# Tuning a minibinder against a bacterial restriction endonuclease

Our target is a bacterial restriction endonuclease, or possibly one domain of it.

Target sequence: MDYLEIDALIQGIVYCDPAVKQDLGRRFAAYLGLKPGKAGADGGIDGEGEINGQKVYFQSKLSKNLLDASLVAEFWGYLTKYEADIGVMLAGIGYTSGFQSRLEQFPNIDKLKIHLLTLEDIFAETLKFEEAVIDLPPLQDLSSGKWASFR

Starting minibinder: MKKLKERLKEEVSDEDAEIVEKLIKLLEALFGADDDDFIDELVEIVKNAVKVYNKRKKDDDDD

Structure prediction before any mutation:
Amino acid sequence: MDYLEIDALIQGIVYCDPAVKQDLGRRFAAYLGLKPGKAGADGGIDGEGEINGQKVYFQSKLSKNLLDASLVAEFWGYLTKYEADIGVMLAGIGYTSGFQSRLEQFPNIDKLKIHLLTLEDIFAETLKFEEAVIDLPPLQDLSSGKWASFR
Amino acid sequence: MKKLKERLKEEVSDEDAEIVEKLIKLLEALFGADDDDFIDELVEIVKNAVKVYNKRKKDDDDD
């Protein structure tokens, strides 16, 4: 069953050492067609890119816990700093309702395209993932050796 | 890939080979064949996942 396998993989990832999750976050940024940045606070990473003249900011936090409202200000701050038109977050498990409602309270949020993804969205290729891909550069299959160019 | 499969055969039982192959396939877009730096990390990910998979499969199969 794909469901059981995907869930097991997600659990296998979120309980890894922080360094492993940081490396995975950088790999996910690259896979999504973005340039991975350095490790962020709480063991996260960021990434950035551009599509059709629009700036994309990406942040990965592969926590075993739901991402809560305490993380929203940081995400918004980087969206503002990078002057992003499109924001993408990748959570390990998901987001609390407080995360989503707090994000909607920030000024100018209605001018941005925000994609809140989880590992499940990527591995199961959910509708949320497919919608996010429309706002991203072409996916980069790293199996061809492309990862070395991002190190 | 050969190095990865050899490492995983040493770290997980032969009984888990099928789930290991499925997990590697889910991750294959994230690493290349010559990505030696990722091998130790991938082994950690797969071992953790196999443990979770077997626990949940056992819970489903037990009466």
């Amino acid at each position: 069953m794909d469901y059981l396998e995907i869930d097991a993989l997600i659990q296998g990832i979120v309980y890894c050492d922080p360094a492993v999750k940081q490396d995975l976050g950088r790999r996910f940024a690259a896979y999504l067609g973005l340039k991975p940045g350095k490790a962020g606070a709480d063991g996260g990473i960021d990434g950035e890119g551009e599509i059709n003249g629009q700036k994309v900011y990406f942040q990965s936090k592969l926590s075993k816990n739901l991402l809560d409202a305490s993380l929203v200000a940081e995400f918004w701050g980087y969206l503002t700093k990078y002057e992003a038109d499109i924001g993408v977050m990748l959570a390990g498990i998901g987001y609390t309702s407080g995360f989503q409602s707090r994000l909607e309270q920030f000024p100018n949020i209605d001018k941005l395209k925000i994609h809140l993804l989880t590992l499940e969205d990527i591995f199961a290729e959910t509708l949320k993932f497919e919608e996010a891909v429309i706002d991203l550069p072409p996916l980069q299959d790293l199996s061809s050796g492309k990862w070395a160019s991002f190190r | 890939m050969k190095k990865l499969k050899e490492r995983l055969k040493e770290e997980v039982s032969d009984e888990d080979a099928e789930i290991v192959e499925k997990l590697i396939k889910l991750l294959e877009a994230l690493f290349g064949a010559d990505d030696d730096d990722f091998i130790d990390e991938l082994v950690e990910i797969v071992k953790n996942a196999v443990k979770v998979y077997n626990k949940r499969k056992k819970d489903d199969d037990d009466d």

Everything we say here about binding comes from computed structures, and none of it from measurement.

## Leucine in place of Ala49

Our first candidate puts leucine in place of Ala49 in the binder's third helix, and is expected to be a far weaker binder. Alanine rests against the target's Ala8. Leucine also reaches Leu9, but the binder's Leu26 and Leu27 lose their hold on that residue. The extra bulk probably crowds a close fit between helices, so the starting design remains our incumbent, the one to beat.

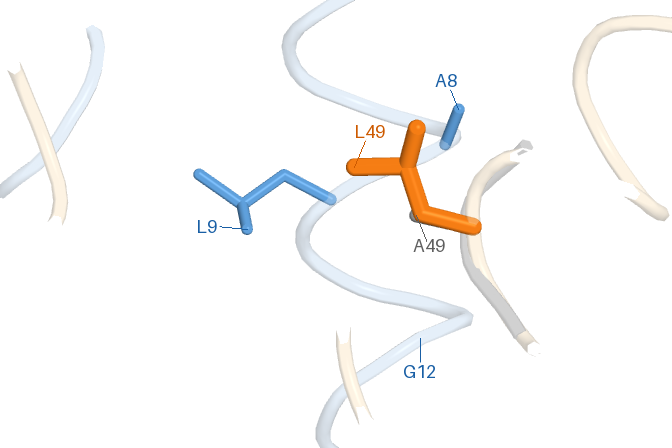
Leucine in place of Ala49 near the target's Ala8, Leu9 and Gly12, with the old side chain gray, the new one orange and target residues blue. In every panel, a dashed line is a polar contact in that particular model; the discussion ignores those that don't recur across predictions.

## Lysine in place of Leu23, leucine in place of Ile45

With lysine in place of Leu23 and leucine in place of Ile45, predicted affinity decreases sharply. Position 23 trades a hydrophobic contact with the target's Leu9 for a hydrogen bond to the backbone of Phe123. Position 45 keeps the target's Cys16 and Leu24 but exchanges Val20 for Ile13. A charge beside a greasy patch could be costly, though either change may be responsible.

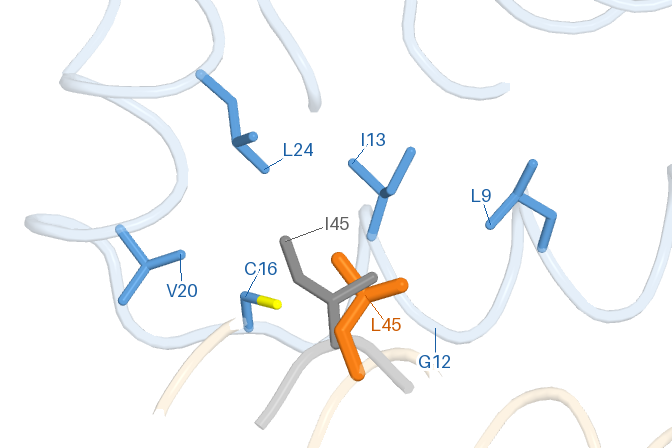
Leucine in place of Ile45 among the target's Ile13, Cys16, Val20 and Leu24.

## Glutamate in place of Lys22 and of Asp35

Glutamate in place of both Lys22 and Asp35 is predicted to destabilize the complex. Lys22 forms a salt bridge with the target's Glu5, where glutamate sets like charges side by side. Asp35, in a binder loop, pairs with the target's Arg27, while the longer glutamate finds no lasting partner. Both salt bridges go at once, so we cannot divide the cost.

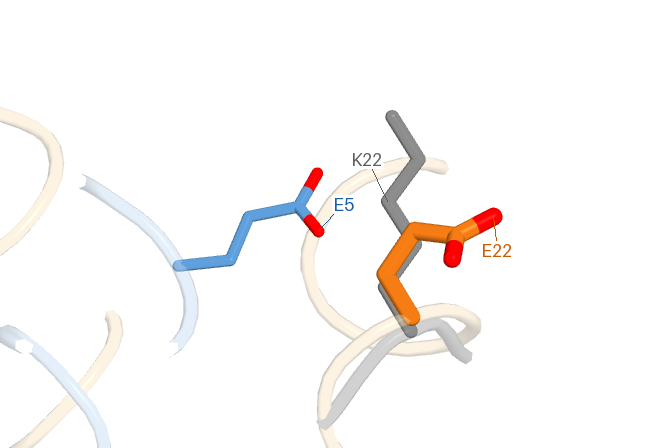
Glutamate in place of Lys22 beside the target's Glu5.

## Threonine in place of Leu26, aspartate in place of Glu28

Next come threonine in place of Leu26 and aspartate in place of Glu28, both in the second helix, and predicted affinity hardly moves. Position 26 shifts from the target's Leu9 to Phe123. Glu28 only grazes a target loop, whereas aspartate settles against its Ser143 with a hydrogen bond between backbones. The changes may offset each other or both matter little, and we keep the incumbent.

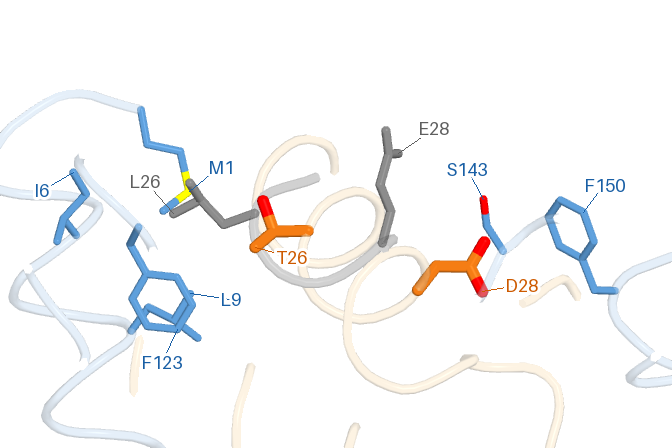
Threonine in place of Leu26 and aspartate in place of Glu28, with the target's Leu9, Phe123 and Ser143.

## Tyrosine in place of Leu30

Tyrosine in place of Leu30 gives what we expect to be a weaker binder. Leucine lies against the target's Arg27, Phe28 and Tyr31, and its backbone hydrogen-bonds to that arginine. Tyrosine keeps the aromatic partners and adds Ile122 and Phe123, but gives up Arg27. Perhaps this large ring fits only by displacing its neighbors.

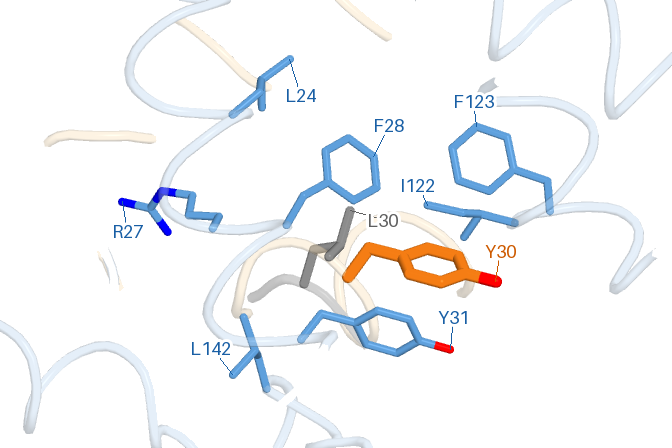
Tyrosine in place of Leu30 among the target's Arg27, Phe28, Tyr31, Ile122 and Phe123.

## Serine in place of Ala29, leucine in place of Asp35

Predicted affinity decreases with serine in place of Ala29 and leucine in place of Asp35. Alanine touches the target's Tyr31 and shares a backbone hydrogen bond with Leu142, and serine retains neither. Leucine, being uncharged, cannot replace the salt bridge to the target's Arg27. Asp35 again looks useful, but again it has not been changed alone.

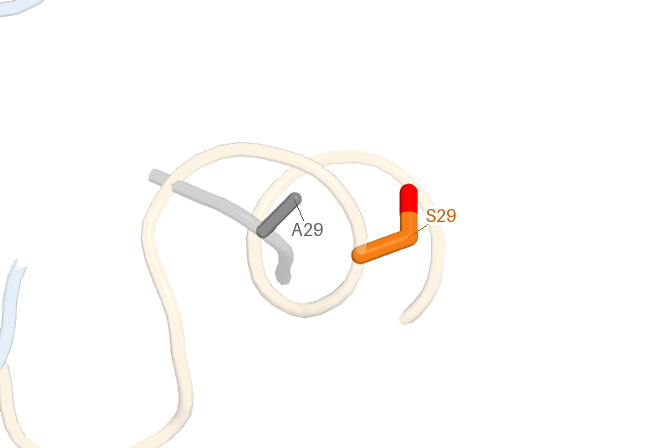
Serine in place of Ala29, with the old binder overlaid on the new pose and no target residue near enough to draw.

## Phenylalanine in place of Glu41, methionine in place of Asn48

Phenylalanine in place of Glu41, together with methionine in place of Asn48, leaves the predicted stability of the complex about where it is. Phenylalanine keeps contact with the target's Val20 and removes a negative charge near Asp23. Methionine still covers the target's Gly12 but loses asparagine's hydrogen bond to its backbone. Making these third-helix positions greasier brings no evident gain, and the incumbent stays.

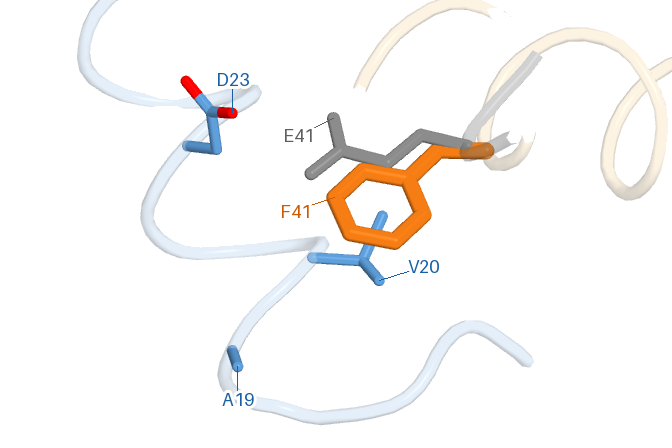
Phenylalanine in place of Glu41 near the target's Ala19, Val20 and Asp23.

## Glutamine in place of Leu27

Now we try glutamine in place of Leu27, which is predicted to destabilize the complex. The binder's leucine presses against the target's Leu9, while glutamine merely brushes it. A polar amide is probably a poor substitute on this hydrophobic face of the second helix.

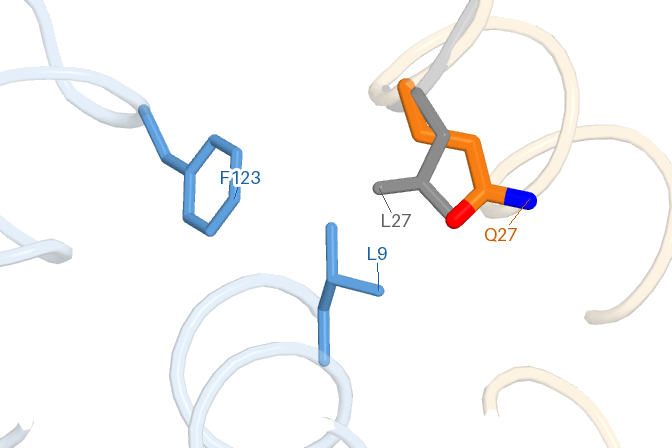
Glutamine in place of Leu27 near the target's Leu9 and Phe123.

## Alanine in place of Leu27

Alanine in place of Leu27 is also expected to be a weaker binder. It is too short to maintain contact with the target's Leu9, and the binder's Leu30 slips away from the target's Arg27. Taken with glutamine, this suggests that the position needs some size as well as nonpolar character.

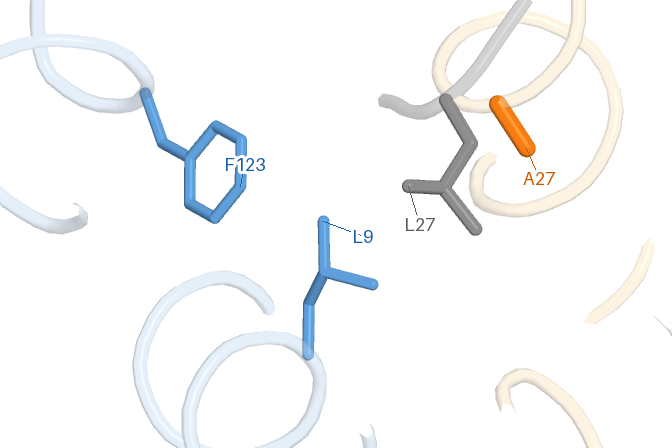
Alanine in place of Leu27, shown with the target's Leu9 and Phe123.

## Phenylalanine in place of Leu27, isoleucine in place of Tyr53

When we put phenylalanine in place of Leu27 and isoleucine in place of Tyr53, predicted affinity decreases. Phenylalanine preserves the contact with the target's Leu9. Tyrosine spans the target's Leu4, Glu5 and Ala8, but isoleucine reaches only Ala8. That smaller footprint could explain the loss, as could an awkward fit of the new ring.

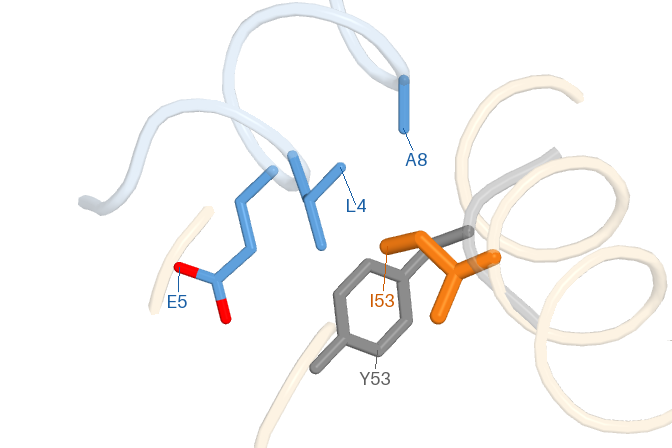
Isoleucine in place of Tyr53 beside the target's Leu4, Glu5 and Ala8.

## Alanine in place of Leu26, histidine in place of Leu30

Alanine in place of Leu26, combined with histidine in place of Leu30, is predicted to stabilize the complex. Alanine retreats to a glancing contact with the target's Met1 and Leu9. Histidine leaves the target's Arg27 and nestles among Phe28, Tyr31 and Phe123. Nearby, the binder's Phe31 gains the target's Ile13, and its Glu28 engages Ser143.

Tyrosine reached the same aromatic cluster with a poorer result, so a compact ring, or the room freed one helical turn away, may be the difference. We cannot credit either change alone, and both go into the new incumbent.

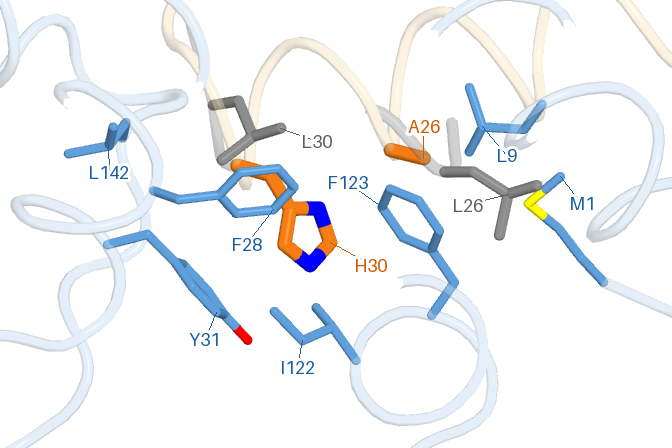
Histidine in place of Leu30 and alanine in place of Leu26, with the target's Met1, Leu9, Phe28, Tyr31 and Phe123.

## Lysine in place of Ala29

On this background, lysine in place of Ala29 makes no appreciable difference to predicted affinity. It keeps the backbone hydrogen bond with the target's Leu142, adds contact with Tyr31 and Asp141, and forms a salt bridge with Glu125. Ordering and desolvating a flexible charged chain may cost as much as these contacts return. Alanine stays.

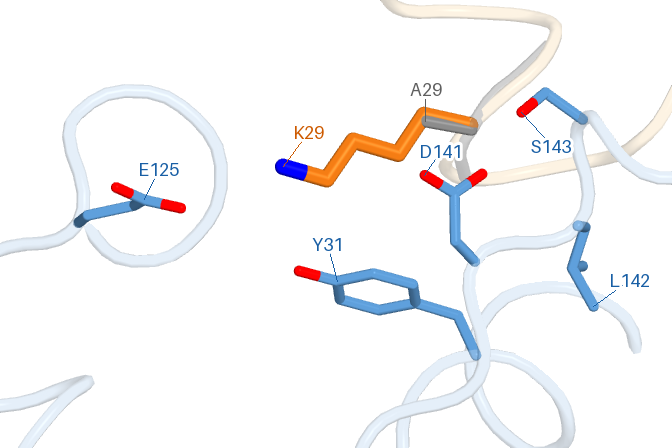
Lysine in place of Ala29 near the target's Tyr31, Glu125, Asp141 and Leu142.

## Glutamate in place of Lys22

Glutamate in place of Lys22, this time alone, is expected to bind about as well as the incumbent. It still touches the target's Met1 and Glu5, although the salt bridge to Glu5 becomes a like-charge pairing. We retain lysine, but its bridge seems dispensable. That points toward Asp35 in the earlier double change, with the caution that the background now differs.

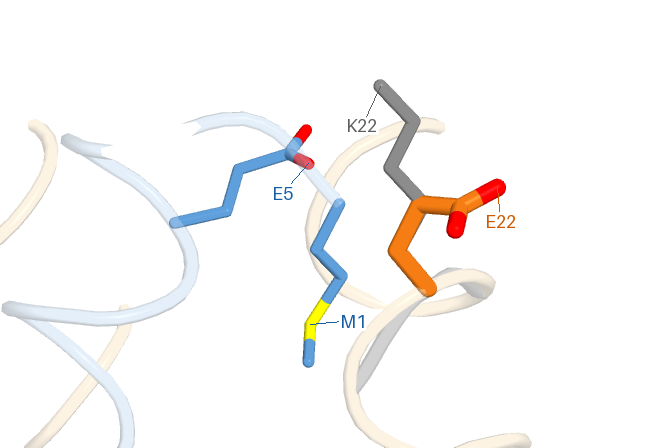
Glutamate in place of Lys22 alongside the target's Met1 and Glu5.

## Asparagine in place of Ile19, tyrosine in place of Arg56

This candidate has asparagine in place of Ile19 and tyrosine in place of Arg56, and it is predicted to destabilize the complex. Isoleucine leans on the target's Glu5, a contact asparagine does not sustain. Tyrosine lies against the target's Leu4 but forfeits arginine's salt bridge with Asp7. Either loss could loosen the grip on this target helix.

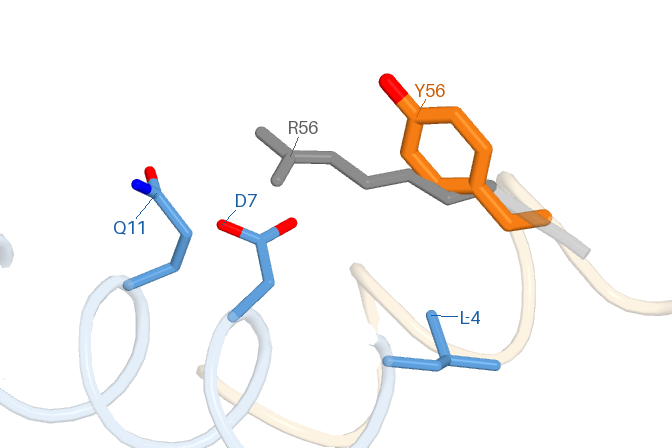
Tyrosine in place of Arg56 near the target's Leu4, Asp7 and Gln11.

## Tryptophan in place of His30, phenylalanine in place of Ala49

With tryptophan in place of His30 and phenylalanine in place of Ala49, we expect a weaker binder. Tryptophan keeps the target's Tyr31 and Phe123 but exchanges Phe28 for Leu9. Phenylalanine spreads from the target's Ala8 to Glu5 and Leu9, while the binder's Leu27 loses Leu9. Crowding is a reasonable inference, in keeping with leucine at 49 and tyrosine at 30.

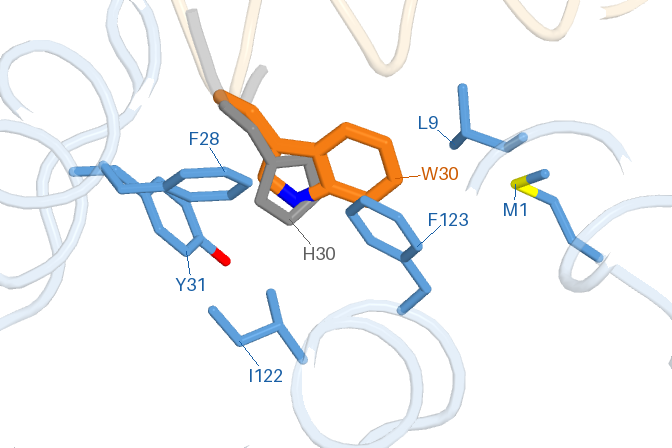
Tryptophan in place of His30 among the target's Leu9, Phe28, Tyr31 and Phe123.

## Tryptophan in place of Ala26, glutamate in place of Phe38

Predicted affinity decreases steeply with tryptophan in place of Ala26 and glutamate in place of Phe38. Tryptophan lodges against the target's Met1, Leu9 and Phe123, where alanine hardly makes contact. In the binder's loop, Phe38 covers the target's Leu24 and Arg27. Glutamate abandons Leu24 while gaining a hydrogen bond to Trp147 and a salt bridge with Arg151. Overfilling one site, uncovering a hydrophobic residue at the other, or both may outweigh those gains.

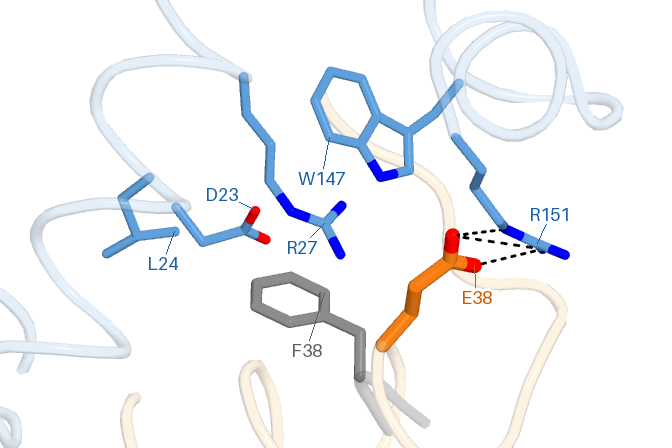
Glutamate in place of Phe38 with the target's Leu24, Arg27, Trp147 and Arg151.

## Methionine in place of Phe38

Methionine in place of Phe38 is predicted to leave the complex about as stable as before. It maintains contact with the target's Leu24 and Arg27 and also touches Asp23. A sizable nonpolar side chain seems sufficient here, with or without a ring. The incumbent keeps its phenylalanine.

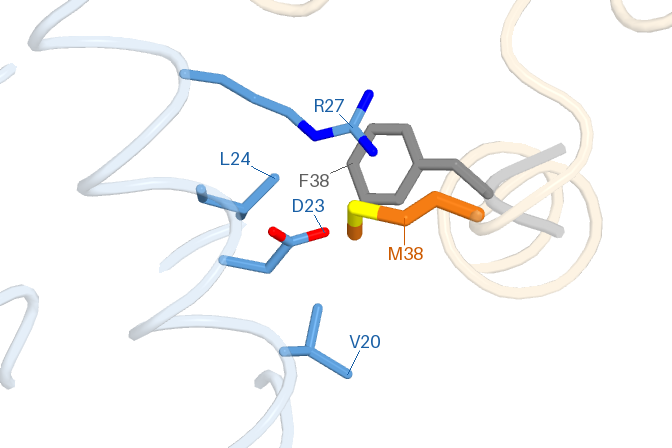
Methionine in place of Phe38 near the target's Val20, Asp23, Leu24 and Arg27.

## Aspartate in place of Glu28

With aspartate in place of Glu28 as the only change, predicted affinity increases. Both residues rest against the target's Ser143 and share a backbone hydrogen bond with it, so the local contacts do not explain the gain. Further along the binder, Asp34 hydrogen-bonds to the backbone of the target's Gly145 instead of Ala148, Asp35 meets Trp147 and Phe38 reaches Val20, although Leu27 loses Leu9.

The shorter side chain may help this loop settle. We carry it forward, remembering that it brought no net gain alongside threonine at 26, so its benefit may depend on its neighbors.

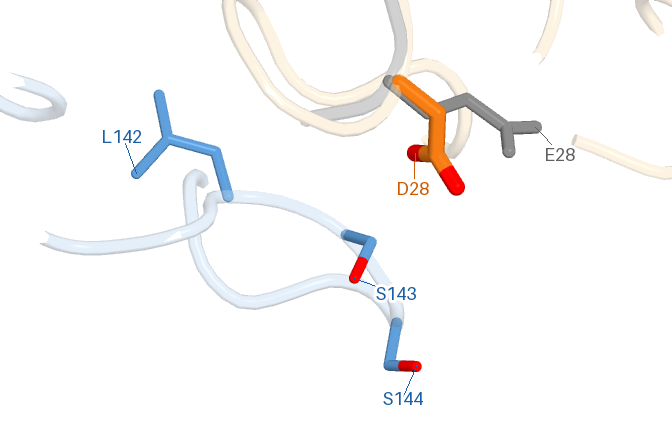
Aspartate in place of Glu28 beside the target's Leu142, Ser143 and Ser144.

## What this target wants from a binder

That last candidate is our best overall. It carries alanine in place of Leu26, aspartate in place of Glu28 and histidine in place of Leu30. Its interface is modelled with confidence, and it is expected to be a much stronger binder than the starting design.

Final minibinder: MKKLKERLKEEVSDEDAEIVEKLIKALDAHFGADDDDFIDELVEIVKNAVKVYNKRKKDDDDD

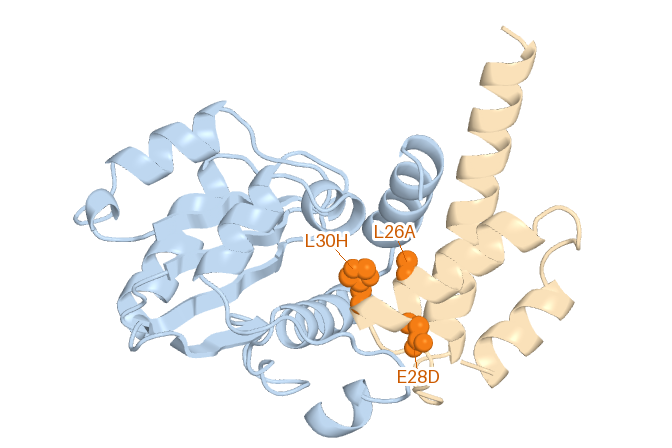
The whole final complex, with the target pale blue, the binder pale orange and side chains that differ from the start as orange spheres.

The predictions favor a hydrophobic center. The binder's Leu23 meets the target's Leu9, while its Phe31, Phe38 and Ile45 gather around the target's Leu24, with methionine tolerated at 38. Leucine remains preferred at 27, although its contact with Leu9 comes and goes. They also favor histidine at 30, facing the target's aromatic cluster, paired with alanine at 26. Alanine suits position 49, opposite the target's Ala8, with the binder's Val52 and Tyr53 covering the same helix.

Around this center, the models favor backbone hydrogen bonds from binder positions 28 and 29 to the target's Ser143 and Leu142, with aspartate at 28. The binder's Asp35, which pairs with the target's Arg27 and Arg151, looks worth keeping, as do its Ile19 and Arg56 near the target's Glu5 and Asp7, though none was changed alone. Positions 22, 29, 41 and 48 appear more forgiving.

What the predictions discourage is bulk at 49, large rings at 26 or 30, a polar or tiny side chain at 27, and probably charge at 23 or 38. On this surface, a close hydrophobic fit appears to count for more than an added salt bridge or a larger side chain.